The target was succinoglycan biosynthesis protein ExoI from Hyphomicrobiales, possibly a single domain of it.

Target sequence: MEVPTVGRASVVDGDTIEIHGERIRINGIDAPESRQLCTDGAGKTYRCGQVAALALDDFLKAARPTTCHKVDRDRYGRMVARCTAGGKDVAEWLVRNGHALDWPKYSKGAYAAAQNKARQDRIGMWQGEFVEPWEWRKQQRRPGL

Starting minibinder: DDERQRQYLLEQQEWLGRLREEYYARAAERGNDDVESIEDEIDAAADRGQEAFKRRMERRFAQQ

The predicted pose of the binder on its target:
């Protein structure tokens, strides 16, 4: 019934893409924000949100086209979707590689297994320390708390 | 071509970062604690500003 959105994806950030001029939020995950810092395996800080966006860009570039099936629209009309590329679920790929977290409020735990594997393998953000993106945003509103 | 795509993405990350900083600063001034509302406003603002950002990057690339 639903016609998927298919095309060449442009990355906006680690959990948002654009196809044919339409912004698409990848359902069920939360990626670090563009200015969010993590620590790597050596304890050095790095911009993990930027890393996530670059990794997604490389993945989608190599796996064209991207196919998105709408799951919802947010209250500003932005499409929320489940996307695949190169035969892989994009959200699952991001989580498995430690570039985003499963967000159970929206995923109902769909990416928990991929996340557990990424944690066990200490890949991506799991190589060091990080704050969950949803918690990091709260800290931006109330720094020092 | 790949270099320009990478430059575009990095500049977009900086633009979005500044936009977010601005909205959270304004929210703090107004006493708005509603993180979801702030995020919705940021998403709407980013959507509205996307064309202007694209045009700025096109001009910048034309000067290289």
């Amino acid at each position: 019934m639903e016609v998927p959105t298919v095309g060449r994806a442009s990355v906006v950030d680690g959990d948002t893409i654009e196809i044919h001029g339409e912004r698409i939020r990848i359902n069920g995950i939360d990626a670090p924000e563009s200015r969010q810092l993590c620590t790597d395996g050596a304890g050095k800080t790095y911009r993990c949100g930027q890393v996530a966006a670059l990794a997604l860009d490389d993945f989608l570039k190599a796996a064209r086209p991207t196919t998105c099936h709408k799951v919802d629209r947010d209250r500003y009309g932005r499409m929320v979707a489940r996307c695949t590329a190169g035969g892989k679920d994009v959200a699952e790929w991001l989580v498995r590689n430690g570039h985003a977290l499963d967000w159970p409020k929206y995923s109902k735990g769909a990416y928990a297994a991929a996340q557990n594997k990424a944690r066990q393998d200490r890949i991506g953000m799991w190589q060091g320390e990080f704050v969950e993106p949803w918690e990091w945003r709260k800290q931006q509103r109330r720094p020092g708390l | 071509d790949d270099e320009r795509q990478r430059q575009y993405l990095l500049e977009q990350q900086e633009w979005l970062g500044r936009l977010r900083e601005e909205y959270y600063a304004r929210a703090a001034e107004r006493g708005n604690d509603d993180v979801e509302s702030i995020e919705d406003e940021i998403d709407a603002a980013a959507d509205r500003g996307q064309e202007a950002f694209k045009r700025r990057m096109e001009r910048r690339f034309a000067q290289q």

Nothing here was measured: every structure and outcome is a computed prediction.

The first mutant changed binder Glu39 to Gln, in helix 2, and ranked about level with the starting design, which remained the parent. The amide removed a negative charge near target Glu33 and still lay against target Arg137. Relieving that apparent repulsion brought no net benefit.

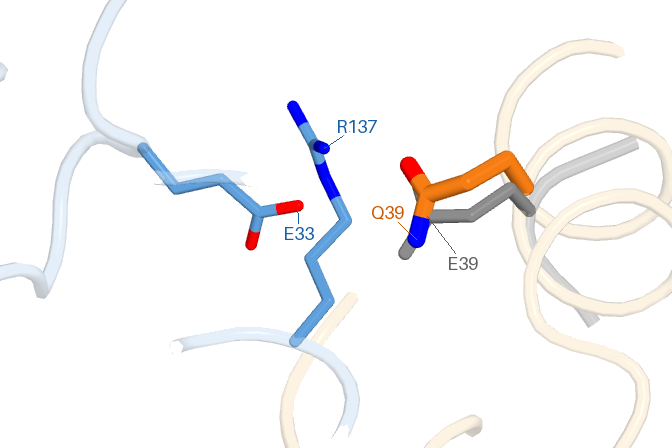
Glu39 to Gln beside target Glu33 and Arg137, with the old side chain gray, the new one orange and target residues blue. Dashes in these pictures mark polar contacts in a single prediction; some don't hold up in repeat predictions, and the text doesn't count them.

Ala28 to Arg, in helix 1, improved predicted binding. Alanine had only grazed target Arg141, whereas arginine lay along target Arg141 and Pro143 and hydrogen-bonded to the backbone of Gln140. Its length probably let it use a surface beyond the reach of a methyl group. This mutant became the parent.

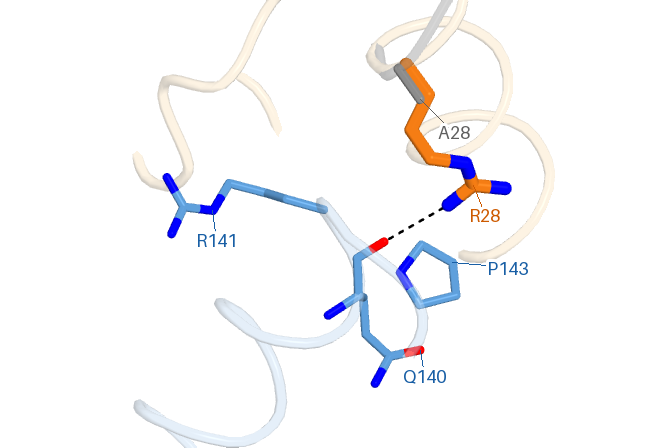
Ala28 to Arg with target Gln140, Arg141 and Pro143.

Ile42 to Val, in helix 2, ranked worse. Neither side chain made steady contact with the target, although binder Glu21 lost its salt bridge to target Arg35. The smaller residue may have altered how the binder's helices fit together, but direct contacts did not explain the result.

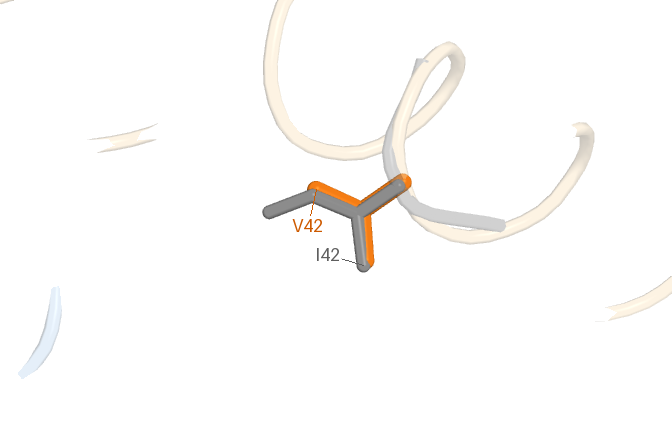
Ile42 to Val, with no target residue near enough to draw.

Asp2 to Glu and Gln5 to Glu in helix 1, with Asp43 to Lys in helix 2, were disfavored by the calculation. Position 2 lost its salt bridge to target Lys61, while Glu5 traded a hydrogen bond to target Asp57 for salt bridges to Arg8, Lys61 and Arg64. Lys43 gave up the pairing with target Arg78. The new charge pairs apparently did not cover the losses.

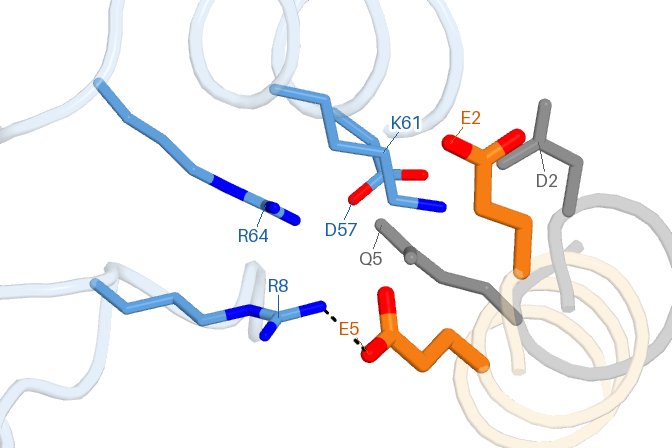
Gln5 to Glu and Asp2 to Glu with target Arg8, Asp57, Lys61 and Arg64.

With Leu16 to Ser, Glu21 to Arg and Asp43 to Phe, predicted binding was essentially unchanged, and the parent was kept. Ser16 let go of target Val12, and Arg21 put a positive charge beside target Arg35 in place of a salt bridge. Phe43 exchanged the bridge to target Arg78 for contact with Tyr76, an aromatic pairing that may have offset those losses.

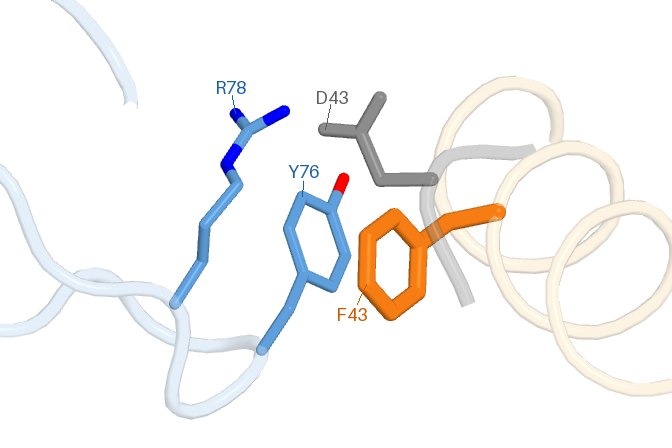
Asp43 to Phe with target Tyr76 and Arg78.

A mutant combining Glu14 to Arg, Arg20 to Leu and Glu39 to His ranked far lower. Reversing the charge at position 14 removed salt bridges to target Arg35 and Arg47. Leu20 touched target Glu33 and Trp136 but could not pair with the acid as arginine had, and His39 rested against target Glu33 and Arg137. Lost charge pairing along helix 1 was a plausible cause.

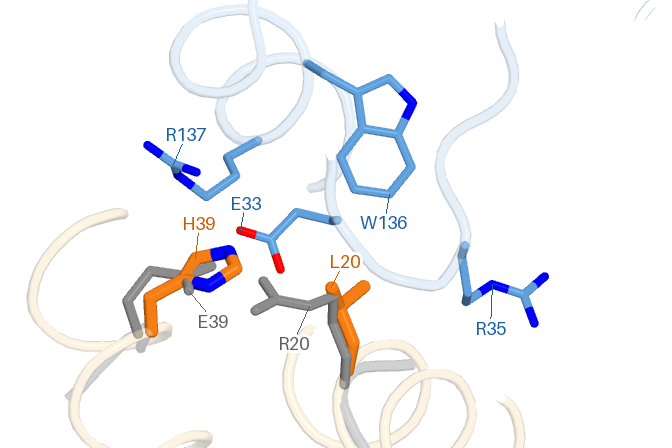
Arg20 to Leu and Glu39 to His with target Glu33, Arg35, Trp136 and Arg137.

Leu10 to Val, Leu16 to Phe and Arg20 to Ser, all in helix 1, greatly reduced predicted binding. The shorter valine scarcely reached target Gln50 and Leu54, phenylalanine did not keep leucine's contact with target Val12, and serine lost the bridge to target Glu33. Nonpolar fit and charge pairing suffered together, so their shares could not be separated.

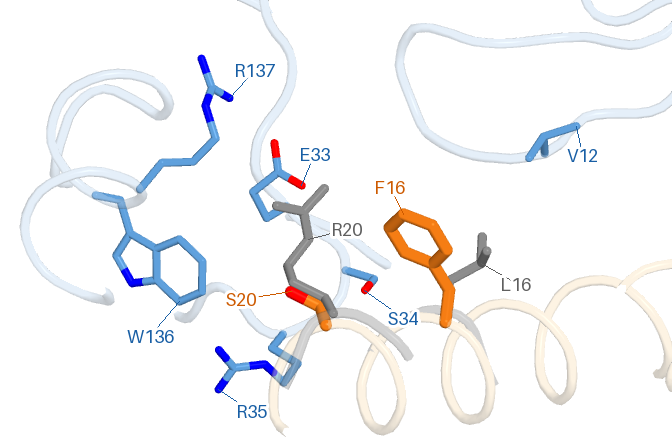
Arg20 to Ser and Leu16 to Phe with nearby target residues, including Val12, Glu33, Ser34 and Arg35.

Tyr24 to Trp, Glu39 to Lys and Asp47 to Gln together ranked far worse. The larger ring at 24 kept target Gln140 but shifted from Arg141 to Arg137, and Gln47 largely withdrew from target Arg23. Lys39 sat close to target Arg25 and Arg78, suggesting that a positive charge was poorly suited there despite the nearby Glu33.

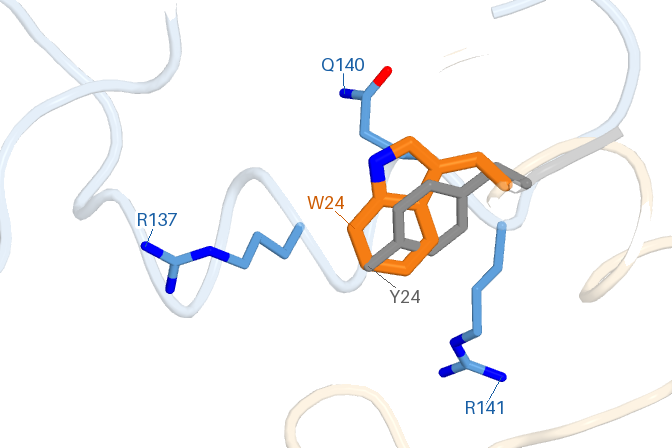
Tyr24 to Trp with target Arg137, Gln140 and Arg141.

The combination of Gln12 to Leu, Gln13 to Phe and Arg28 to Met was strongly disfavored. This mutant could not be placed reliably on the target, so its contacts were unknown. In the parent, these side chains had hydrogen-bonded to the target backbone at Val11, Val12 and Gln140, respectively, and none of the replacements could donate such a bond.

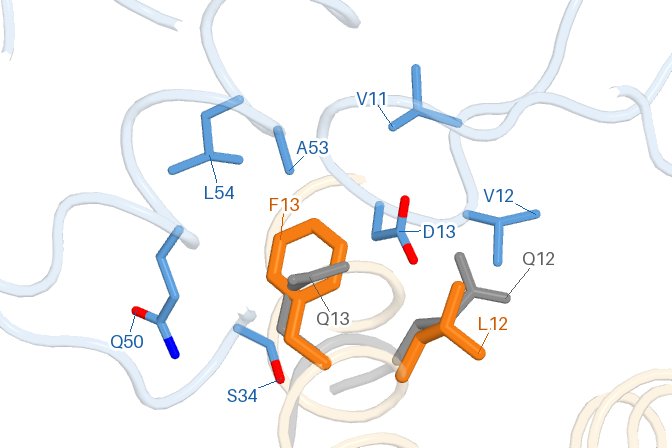
Gln13 to Phe and Gln12 to Leu with target residues including Val11, Val12, Ser34 and Ala53.

Gln13 to Leu in helix 1, with Glu36 to Asp and Gln50 to Glu in helix 2, ranked higher. Leu13 gave up the hydrogen bond to target Val12, kept contact with Asp13, Ser34 and Ala53, and added target Gln50. Binder Glu50 turned a hydrogen bond with target Arg23 into a salt bridge, despite lying near target Glu18, while Asp36 made no lasting contact. Either the nonpolar fit or the charge pair could have supplied the gain. All three substitutions passed into the new parent.

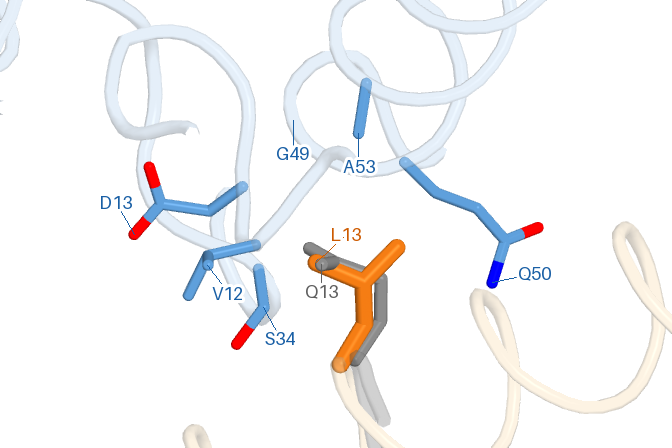
Gln13 to Leu with target Val12, Asp13, Ser34, Gly49, Gln50 and Ala53.

Lys54 to Arg, in helix 2, reduced predicted binding. Lysine had formed a salt bridge with target Glu18, but arginine found no steady partner. Since the charge was the same, the reach and shape of the side chain probably mattered.

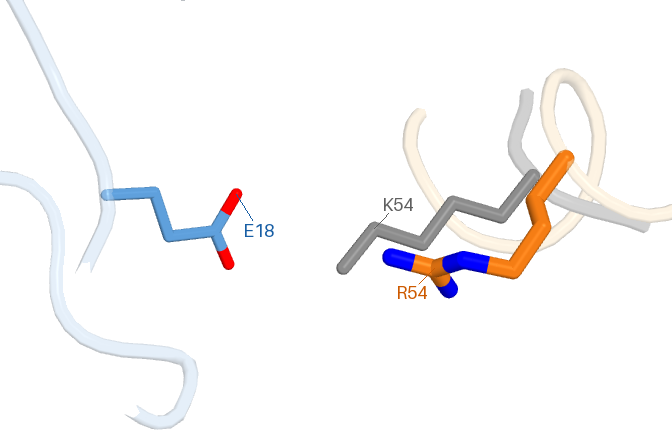
Lys54 to Arg with target Glu18.

The mutant carrying Asp40 to Met, in the same helix, ranked lower. Methionine still leaned on target Tyr76 but lost the salt bridge to Arg75. Nonpolar contact alone seemed a poor replacement for an acid beside this target loop.

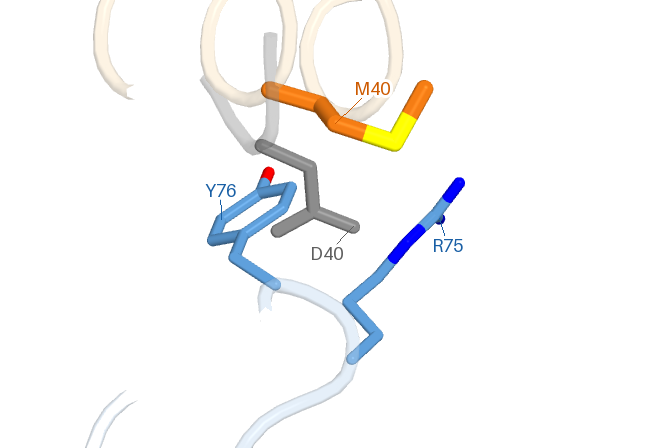
Asp40 to Met with target Arg75 and Tyr76.

Arg6 to Val, Leu9 to Asp and Asp40 to Phe ranked far below the parent. No trustworthy bound arrangement emerged. Leu9 had nestled among target Val11, Ala53, Leu54 and Asp57, where a carboxylate would be expected to suffer from both burial and repulsion. Arg6 had contacted target Leu54 and Asp40 had paired with target Arg75, so those changes may also have contributed.

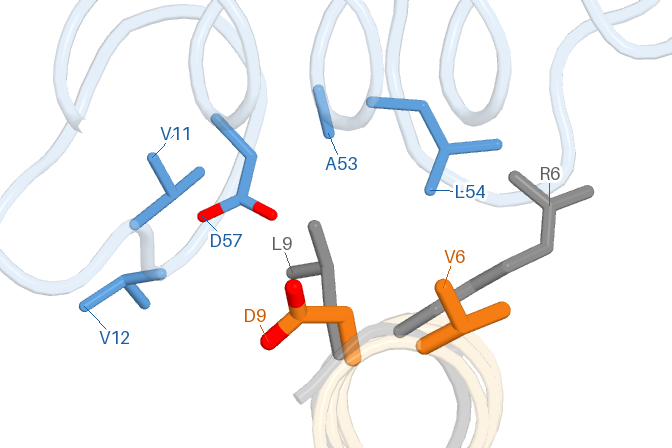
Leu9 to Asp and Arg6 to Val, overlaid on the parent's pose, with target Val11, Val12, Ala53, Leu54 and Asp57.

For Leu16 to Val, Arg18 to Asn and Val35 to Leu, predicted binding was sharply reduced. Asn18 replaced a like-charge approach to target Arg35 with a hydrogen bond, which looked helpful. However, Val16 lost target Val12, Leu35 kept target Arg141 but lost Lys138, and binder Glu21 no longer bridged to target Arg35. These losses may have outweighed any local gain.

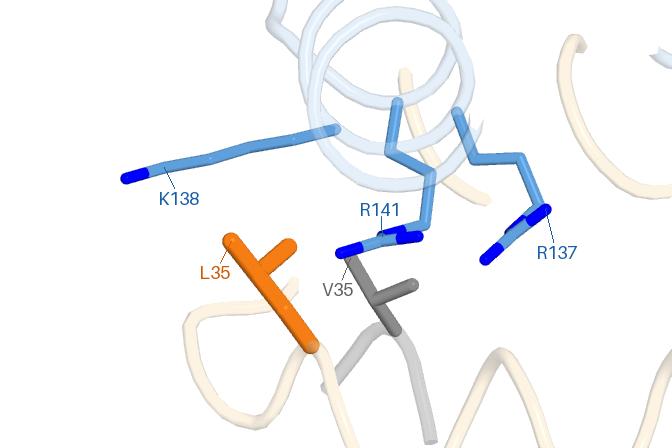
Val35 to Leu with target Arg137, Lys138 and Arg141.

Gln12 to His, in helix 1, was disfavored by the calculation. Glutamine had hydrogen-bonded to the backbone of target Val11 and Val12, while histidine only brushed target Val12 and Arg23. The rigid ring apparently could not meet that strand as the flexible amide had.

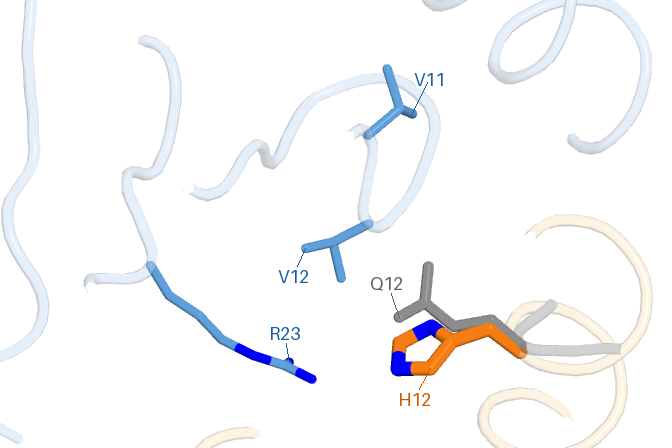
Gln12 to His with target Val11, Val12 and Arg23.

A mutant with Glu11 to Ala, Asp43 to Pro and Lys54 to Arg ranked much worse. Position 11 had no steady target contact before or after. Pro43 touched target Tyr76 but lost the bridge to Arg78, and proline, lacking a backbone NH, may have distorted helix 2. Arg54, already unfavorable alone, again failed to pair with target Glu18.

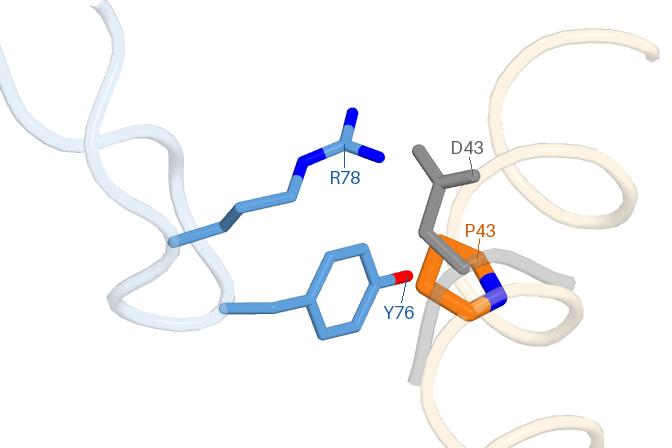
Asp43 to Pro with target Tyr76 and Arg78.

Leu9 to Met, in helix 1, greatly reduced predicted binding. Methionine touched the same target residues, Val11, Ala53, Leu54 and Asp57, so its own contacts did not explain the drop. Nearby, binder Gln5 lost target Asp57 and binder Asp2 and Arg6 found new partners, hinting that leucine's branched shape had helped seat this end of the helix.

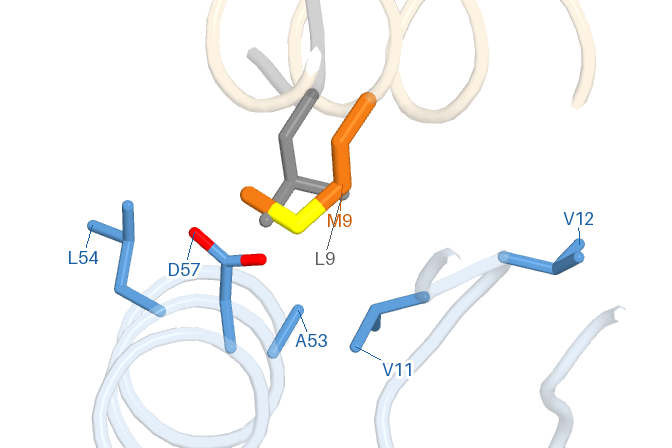
Leu9 to Met with target Val11, Val12, Ala53, Leu54 and Asp57.

Leu13 to Phe, one helical turn along, ranked far lower. The ring kept leucine's neighbors and added target Gly49, but the backbone hydrogen bond to target Ser34 disappeared. So did the bonds from binder Gln5 to target Asp57 and binder Gln12 to target Val12. Phenylalanine was probably too bulky to let the helix sit as before.

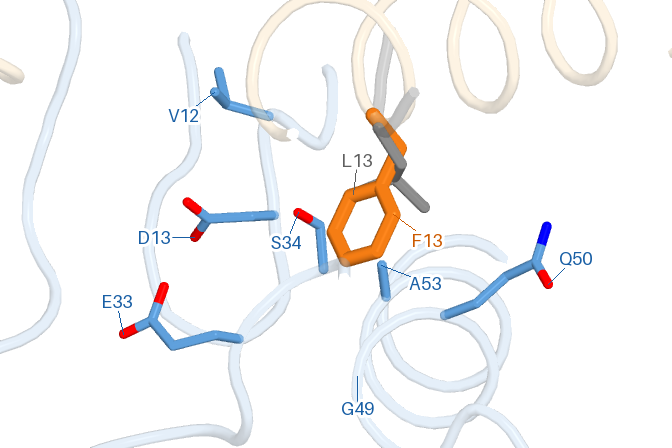
Leu13 to Phe with target residues including Asp13, Ser34, Gly49, Gln50 and Ala53.

Arg20 to Ala, in helix 1, ranked worse. Arginine had lain against target Glu33 and formed a salt bridge with it, while alanine held no target contact. This supported a role for that pairing, which the mutants carrying leucine or serine here had also lost.

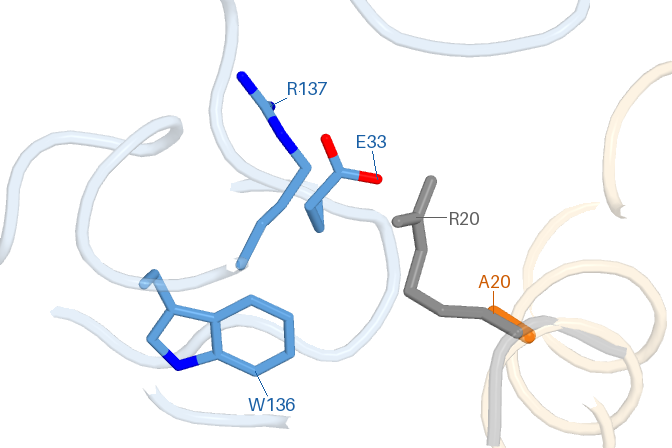
Arg20 to Ala with target Glu33, Trp136 and Arg137.

The best design overall carried Ala28 to Arg, Gln13 to Leu, Glu36 to Asp and Gln50 to Glu. It ranked better than the start, and its interface was predicted with confidence.

Final sequence: DDERQRQYLLEQLEWLGRLREEYYARARERGNDDVDSIEDEIDAAADRGEEAFKRRMERRFAQQ

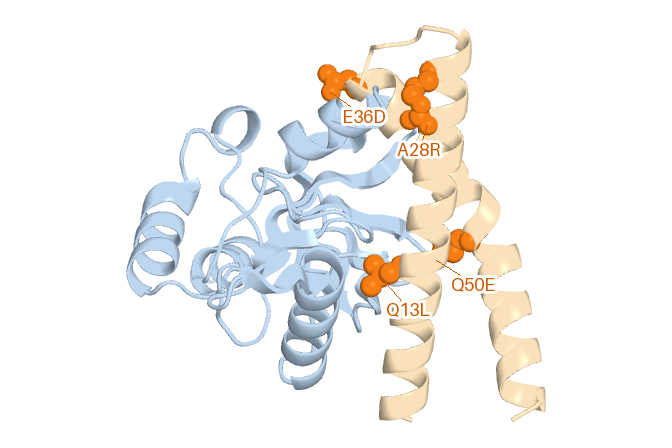
The final complex, with the target pale blue, the binder pale orange and side chains that differ from the start as orange spheres.

On helix 1, the predictions favored closely sized nonpolar side chains: leucine at 9 against target Val11, Ala53 and Leu54, and leucine at 13 against target Ser34, Gln50 and Ala53. Around these, they favored glutamine at 12 for the backbone of target Val11 and Val12, arginine at 20 for target Glu33, and arginine at 28 to reach target Gln140 through Pro143. On helix 2, they preferred an acid at 40 for target Arg75, lysine at 54 for target Glu18, and isoleucine at 42 despite its lack of steady target contact.

Support for binder Leu10 and Leu16, for Glu14 facing target Arg35 and Arg47, and for acids at 47 and 50 facing target Arg23 came only from combined substitutions and was less certain. Glutamine was tolerated at 39, as were Ser16, Arg21 and Phe43 together. The predictions argued against methionine at 9 and phenylalanine at 13 and, less directly, against an acid at 9, lysine at 39 and proline at 43. Even conservative swaps ranked worse at several positions, so the target appeared to select for side-chain shape as well as charge and polarity.